Substitutions in an antibody Fv against a thioredoxin domain-containing protein from Cercospora

Target sequence: MAVELENKKQYDELIASTPTVIVFAHANYTANSRTFKSHFNSVAEEKSADGKVAFAWYDAFDADDVNAELVVRTFPAYFVFQDGKRTKSVLSSLANPKQLDADVAELVG

Starting Fv: VH: EVQLVQSGAEVKKPGSSVKVSCKASGYTFEDYKINWVRQAPGQGLEWMGEIHPEYGMPFYAQKFQGRVTITADKSTSTAYMELSSLRSEDTAVYYCARDEIDLDDLYYFAYWGQGTTVTVSS VL: DIQMTQSPSSLSASVGDRVTITCRISENAGDDLAWYQQKPGKAPKLLIYAADNLEDGVPSRFSGSGSGTDFTLTISSLQPEDFATYYCQHDNYTFVTFGQGTKLEIK

Structure prediction before any mutation:
């Protein structure tokens, strides 16, 4: 199940404590971000039980301190963190359901 | 009809600030980003930054970090760009433009303001 | 930083000529490339978006092509009203960058 990050403290704690995490940046004003959010939550529900990848998201309007850290100006976007380091950034039109499925498959192996 | 109407020409001294307005009409202001682009005499187009009026979160080109402030007022459907510590090199025409997004999230500017000439001289 | 280089920087051509302007981008832009026409004292006018889509109201003699790093604007038969400066534009989702422009003059 995907975790909603409400602020930078939650974001920092998740990144520091979790070996592999995907963070999705959401903004409700685009249809692509709303569609991606539905798919992201479905993937998180299906794949979280493996324990290999944690799934988190934030609303750029609500968690603006997280968005300022990640500097996201187009939505959706997602980022892969491994051992506290950002290893992948997937922005805007590249952040789509097919790309997420491919990245998750690679991470869960 | 979508229109972006900008404030009038300004003559400024070095070291001062200028604030240019861009009043939008013909659409729902908070649904679209407003961008600012300038053009020095005889030169090309230079992106300065953008704002999404719903979020109020601006983003700036690296060159203008620390000198530019972009804001939006939803109640008047007006965006603003303020440039401080003006130098002669800031003499330019300043444009606002509405950001268009297609189904693939590809961005382009179909609607532009008429431009605001800012002249910086002693 | 994204480098966008238009070629040529200026050219002279006659009415009726086929004109080709190129834009090279220092990173893979996919098809996220727009072309603008600008006449003196006027705001830029959008011609082409998403590399090859003609904006409504733009004459069919204008066309765009390319993907990735190399893009082309073509005017199939130059008209007197086509004398202007042309710009390419890319948004890499971090910054918006314009080419330096191509000034097209009548011979």

Residues are numbered sequentially along each chain, not by an antibody scheme. Binder residues carry VH or VL; the others belong to the target. All structures and outcomes were computed, and nothing was tested experimentally.

The site comprised a loop from Val71 to Phe75, flanked by Tyr29, Asn32 and Phe61 toward VH and by Leu91 to Leu94 toward VL. Each mutant was compared with the baseline, the best design so far, which was initially the starting Fv.

The first mutant was VH E50Y + VL D91N + VL F95W. VH Glu50 (CDR-H2) and VL Asp91 (CDR-L3) formed salt bridges with Arg73, which VL Phe95 grazed. The modelled interaction got weaker, and no reliable pose emerged. Removing both acids may have left the arginine's charge uncompensated.

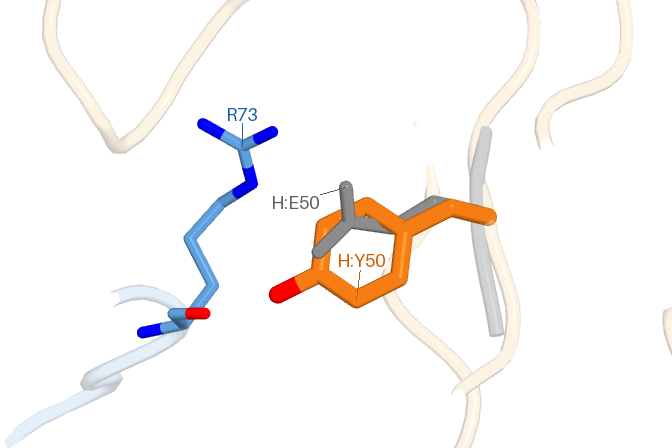
VH E50Y beside Arg73, overlaid on the baseline pose, with old side chains gray, new ones orange and target residues blue. The close-ups each come from a single predicted structure, whose polar contacts are dashed; the discussion ignores those that don't recur across predictions.

VL D91N + VL T94P + VL F95T altered only CDR-L3, where Asp91 paired with Arg73 and the other two residues touched it lightly. This was predicted to be beneficial and became the baseline. VL Asn91 hydrogen-bonded to Arg73, as did the backbone of VL Pro94, which also packed on Val71; VL Thr95 made little contact. The pose shifted, giving CDR-H3 new hydrogen bonds along Thr30 to Asn32. One salt bridge apparently sufficed, and proline may have stiffened the loop favorably, though no substitution was isolated.

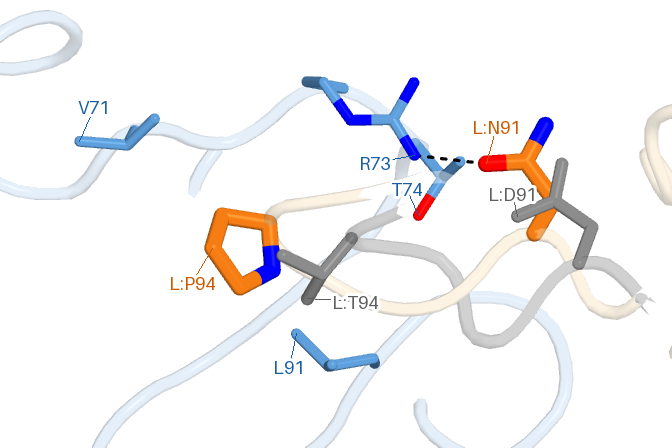
VL T94P and VL D91N with Val71, Arg73, Thr74 and Leu91.

Next came VH Y55R + VH F59Y + VL N28R. In CDR-H2, VH Tyr55 lay against Phe61 and VH Phe59 against Val71 to Arg73, while VL Asn28 (CDR-L1) brushed Leu94. The modelled interaction became much weaker. As with every rejected mutant, the pose was too uncertain to assign new contacts. Added charge and polarity probably suited these hydrophobic surfaces poorly.

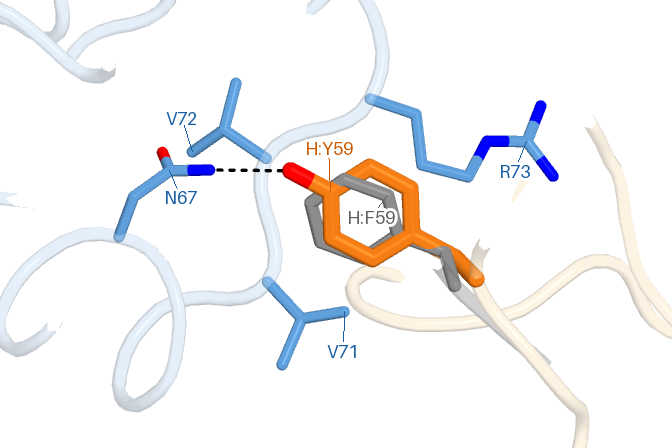
VH F59Y with Asn67, Val71, Val72 and Arg73.

In VH Y55L + VH D105W + VL T95Y, the original residues respectively packed on Phe61, hydrogen-bonded along Thr30 to Asn32 from CDR-H3, and skimmed Arg73. The combination was predicted to be deleterious. Tryptophan has no carboxylate to accept those hydrogen bonds, a plausible cost.

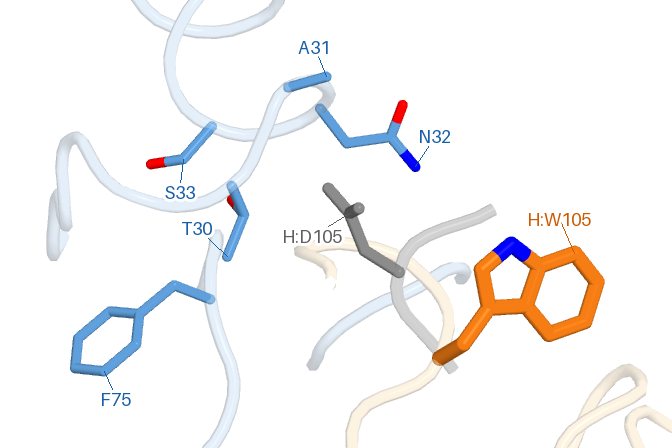
VH D105W overlaid on the baseline pose near Thr30, Ala31 and Asn32.

VH E50I + VH D104S + VL Y93S replaced the remaining salt bridge to Arg73, a residue whose backbone bonded to Asn32, and a CDR-L3 tyrosine that bonded to the Leu70 backbone while covering Val71, Val72 and Leu91. A large weakening was predicted. Isoleucine cannot pair with arginine, and serine is probably too small to cover that hydrophobic patch.

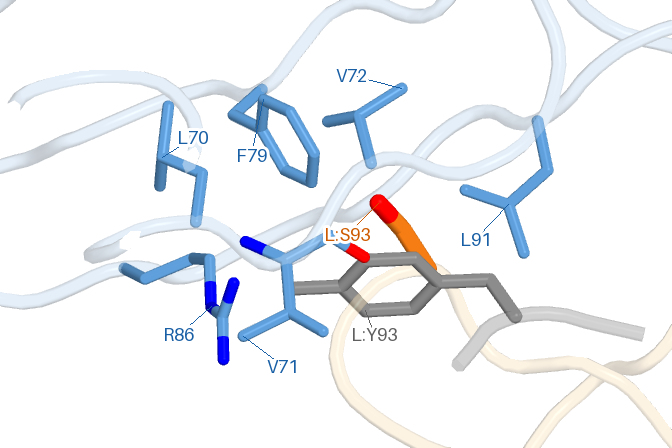
VL Y93S with Leu70, Val71, Val72 and Leu91.

VH Y55V + VL Y93F + VL T95V revisited the Phe61 contact, the tyrosine bonded to Leu70 and the threonine beside Arg73. This was predicted to be strongly deleterious. Phenylalanine keeps the ring without the hydroxyl, so hydrogen bonding may matter at VL 93, although either valine could equally be responsible.

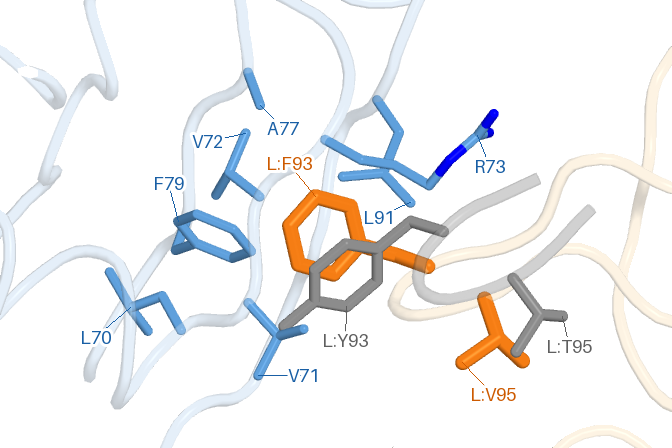
VL Y93F and VL T95V with Leu70, Val71, Arg73 and Leu91.

With VH E50W + VH M57Y + VL P94Q, the residues exchanged were Arg73's acidic partner, a CDR-H2 methionine resting on Phe61 and Asp64, and the proline against Val71. The modelled interaction weakened sharply. Losing the charge pair again offered an explanation, and glutamine may also have loosened CDR-L3.

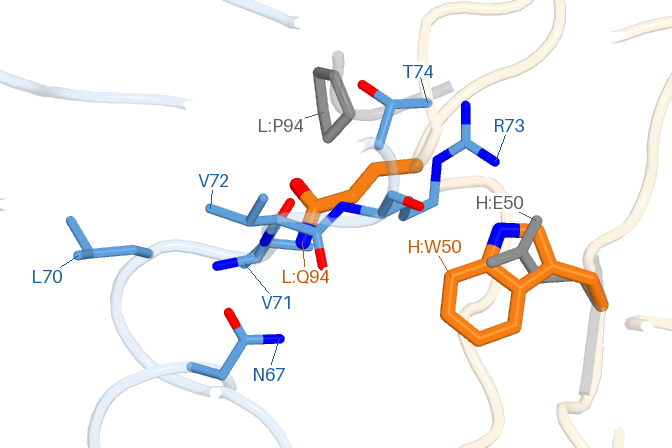
VL P94Q and VH E50W overlaid on the baseline pose near Val71 and Arg73.

The following mutant was VH H52S + VL N91I + VL T95Q. VH His52 (CDR-H2) packed on Tyr29, VL Asn91 bonded to Arg73, and VL Thr95 lay at that arginine's edge. The prediction was heavily deleterious. Serine offers Tyr29 little surface, and isoleucine's side chain cannot hydrogen-bond, so both contacts probably suffered.

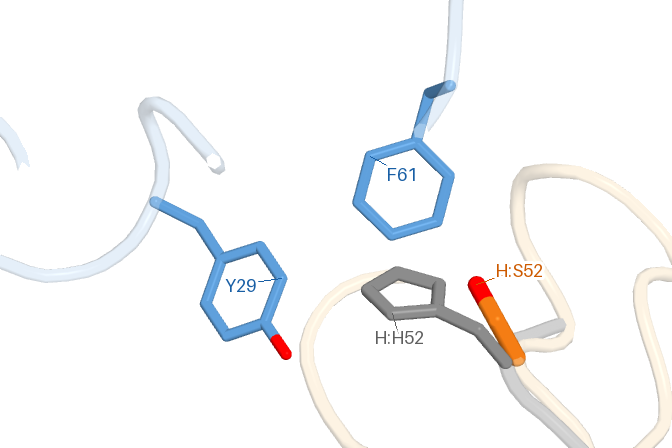
VH H52S overlaid on the baseline pose near Tyr29 and Phe61.

VL N91Y + VL Y93I + VL V96W changed the asparagine bonded to Arg73, the tyrosine spanning Leu70 to Val72, and a valine scarcely reaching Arg73. The modelled interaction was weaker. Two added aromatic side chains may have crowded the space around the arginine.

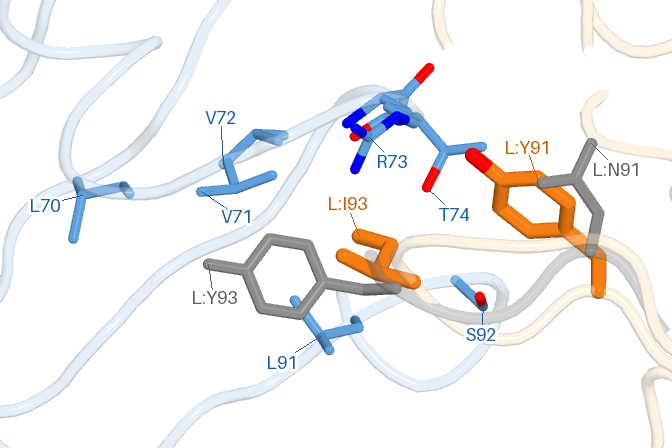
VL Y93I and VL N91Y with Leu70, Val72, Arg73 and Leu91.

Before VH H52I + VH F59K + VL V96Y, the two VH rings packed on Tyr29 and on Val71 to Arg73, and VL Val96 was marginal. The set was predicted to be markedly deleterious. It removed both rings and put lysine near Arg73, where repulsion would be expected.

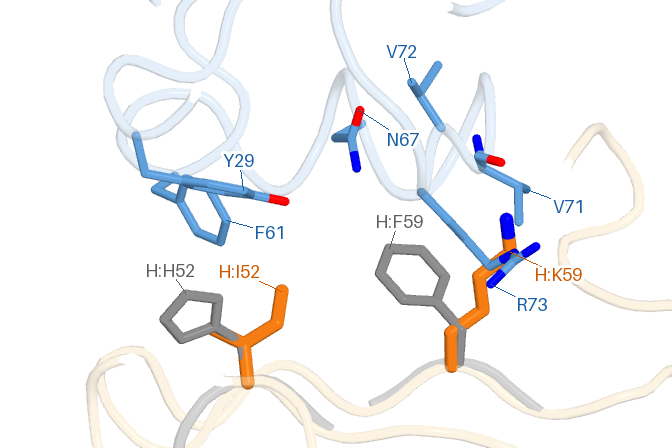
VH F59K and VH H52I overlaid on the baseline pose near Tyr29, Val72 and Arg73.

VH K33W + VH L106N + VL Y93I reached into CDR-H1, where VH Lys33 bonded to the Arg73 backbone. VH Leu106 grazed Ser92 and Ser93, and VL Tyr93 held Leu70. The modelled interaction was far weaker. A rigid indole probably could not reproduce the reach of lysine's amine.

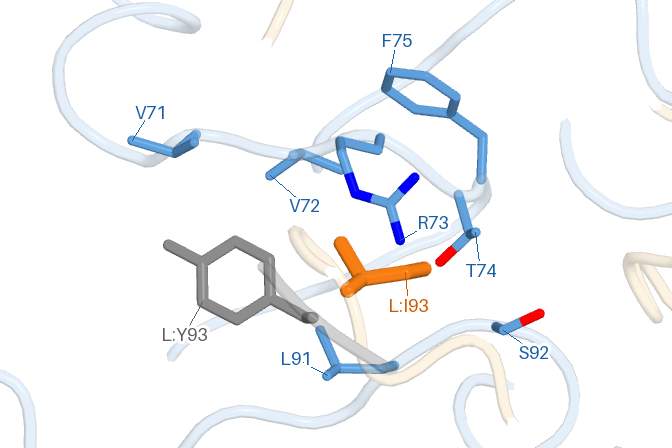
VL Y93I overlaid on the baseline pose near Val71, Val72 and Leu91.

VH K33Y + VH M57K + VL Y93M exchanged the same lysine and tyrosine, together with the methionine on Phe61 and Asp64. It was predicted to be severely deleterious. Methionine is hydrophobic but lacks tyrosine's ring and hydroxyl, and any attraction between the new lysine and Asp64 apparently did not compensate.

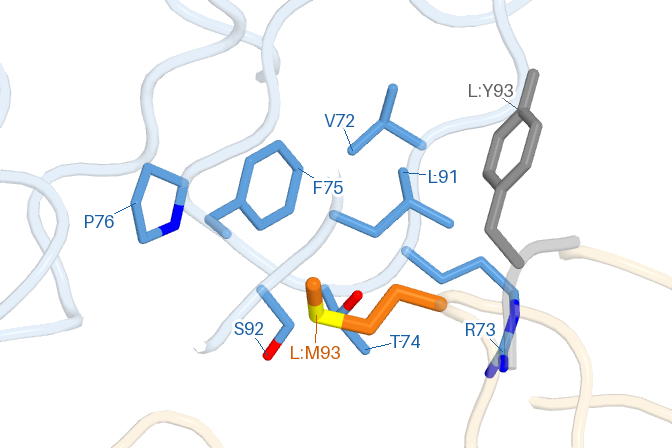
VL Y93M overlaid on the baseline pose near Val72, Leu91 and Ser92.

In VH I101A + VH Y107K + VL G30R, VH Ile101 had no persistent target contact, VH Tyr107 (CDR-H3) packed on Thr74, and VL Gly30 just reached Leu94. The modelled interaction weakened greatly. Such sparse contacts explained little; added positive charge or altered loop shapes may have contributed.

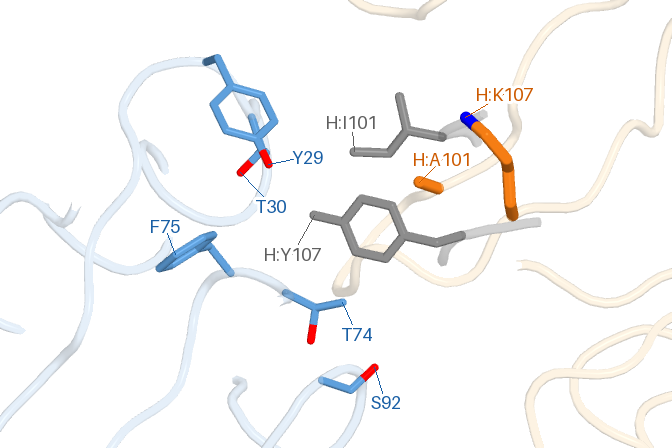
VH Y107K and VH I101A with Tyr29, Thr74 and Phe75.

VH H52F + VH D104N + VH Y107Q replaced residues that packed on Tyr29, bonded through the backbone to Asn32, and packed on Thr74, respectively. The modelled interaction got stronger, and all three were carried forward. VH Phe52 kept the Tyr29 contact, VH Asn104 hydrogen-bonded to Asn32, and VH Gln107 added a bond to Arg73 while staying against Thr74. VH Asp105 traded its bonds along Thr30 to Asn32 for one with Tyr29. Compared with the earlier substitutions here, a ring at VH 52 and neutral amides at VH 104 and 107 seemed to fit better, though their individual shares were unknown.

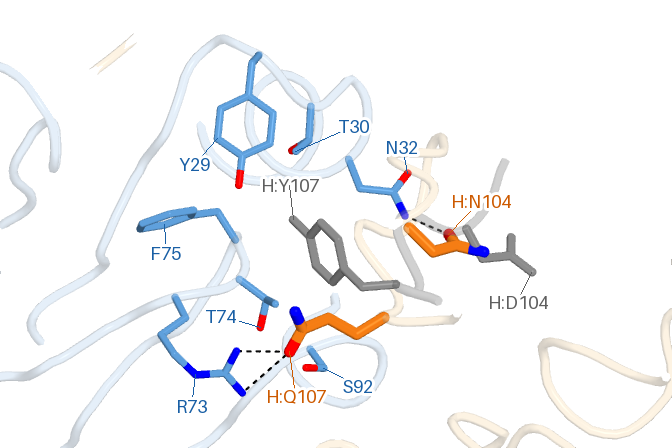
VH Y107Q and VH D104N with Asn32, Arg73 and Thr74.

VH F59Y + VL D32S + VL P94V changed the phenylalanine over Val71 to Arg73, an aspartate grazing Ser92, and the proline against Val71. The predicted effect was strongly deleterious. This second setback involving VH Tyr59 suggested that a hydroxyl was unwelcome there, but losing the proline's rigidity could also account for it.

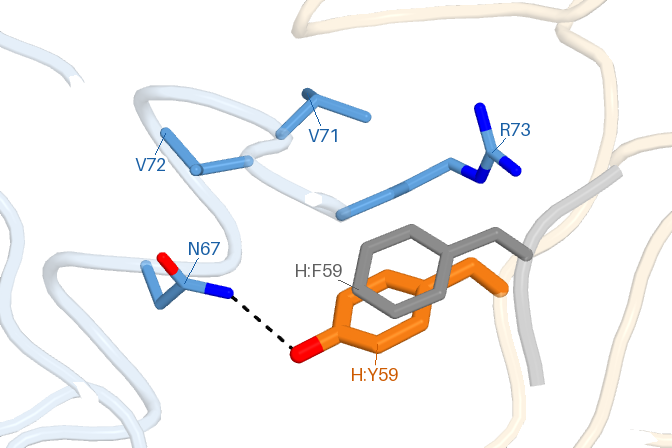
VH F59Y with Asn67, Val71, Val72 and Arg73.

Then came VH Y55L + VH L103I + VH D105E. VH Tyr55 packed on Phe61, the VH Leu103 backbone bonded to Asn32, and VH Asp105 bonded to Tyr29 and the Phe75 backbone. The modelled interaction became far weaker. Glutamate keeps the charge but may overshoot those partners, and leucine again removed the ring facing Phe61.

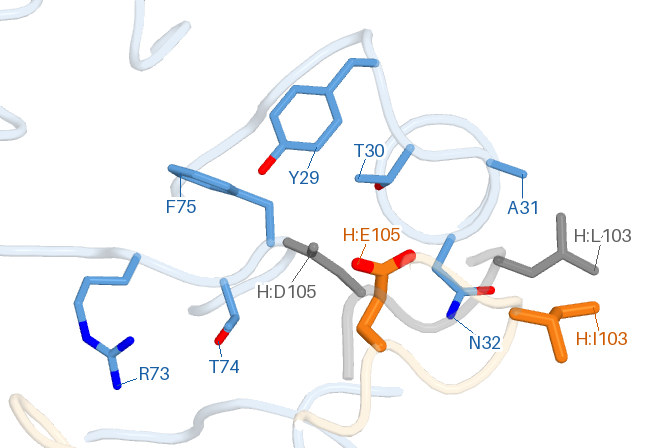
VH D105E and VH L103I with Tyr29, Asn32 and Phe75.

For VH E54K + VH L103P + VL D31N, VH Glu54 had no lasting target contact, VH Leu103 held Asn32 through its backbone, and VL Asp31 bonded to Ser93. This was predicted to be beneficial and became the baseline. VH Lys54 stayed clear of the target, and VL Asn31 kept the Ser93 bond. VH Pro103 retained a backbone bond to Asn32 but lost the one between the two backbones. The contacts did not explain the gain; proline may have preorganized CDR-H3, or the altered charge may have helped.

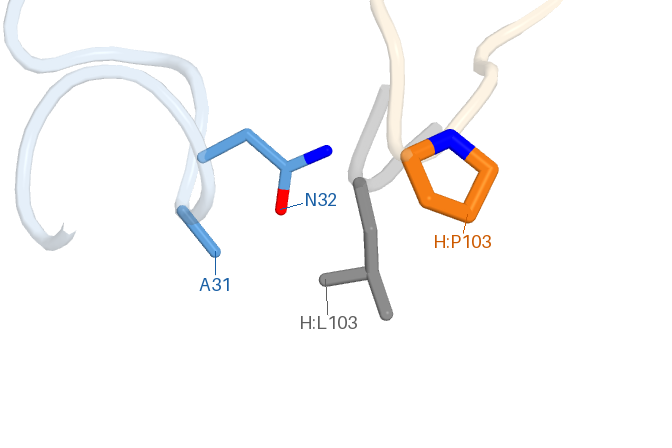
VH L103P with Ala31 and Asn32.

That mutant was the best overall, with a much stronger modelled interaction than the starting Fv and a moderately confident predicted interface. It carried VH H52F + E54K + L103P + D104N + Y107Q and VL D31N + D91N + T94P + F95T.

Final Fv: VH: EVQLVQSGAEVKKPGSSVKVSCKASGYTFEDYKINWVRQAPGQGLEWMGEIFPKYGMPFYAQKFQGRVTITADKSTSTAYMELSSLRSEDTAVYYCARDEIDPNDLQYFAYWGQGTTVTVSS VL: DIQMTQSPSSLSASVGDRVTITCRISENAGNDLAWYQQKPGKAPKLLIYAADNLEDGVPSRFSGSGSGTDFTLTISSLQPEDFATYYCQHNNYPTVTFGQGTKLEIK

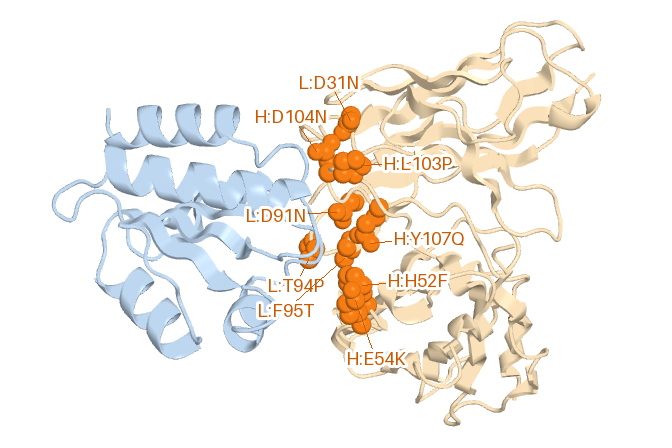
The final complex, with the target pale blue, the binder pale orange and side chains differing from the start as orange spheres.

Since substitutions always came in groups, preferences at single positions remain inferences. The predictions favor surrounding Arg73 with an acid at VH Glu50, neutral amides at VH Gln107 and VL Asn91, and VH Lys33 reaching its backbone. They favor aromatic rings on the nearby surfaces: VH Phe52 on Tyr29, VH Tyr55 on Phe61 alongside VH Met57, and VH Phe59 on Val71 and Val72. VL Tyr93 supplies both ring and hydroxyl, finally packing on Phe79 and Leu91 and bonding to Arg86 and the Leu70 backbone.

The predictions also favor a short acid at VH 105, an amide at VH 104 for Asn32, and prolines at VH 103 and VL 94. They disfavor removing the VH Glu50 charge, replacing VL Tyr93, adding bulk at VL 91, 95 or 96, and placing new positive charges near Arg73.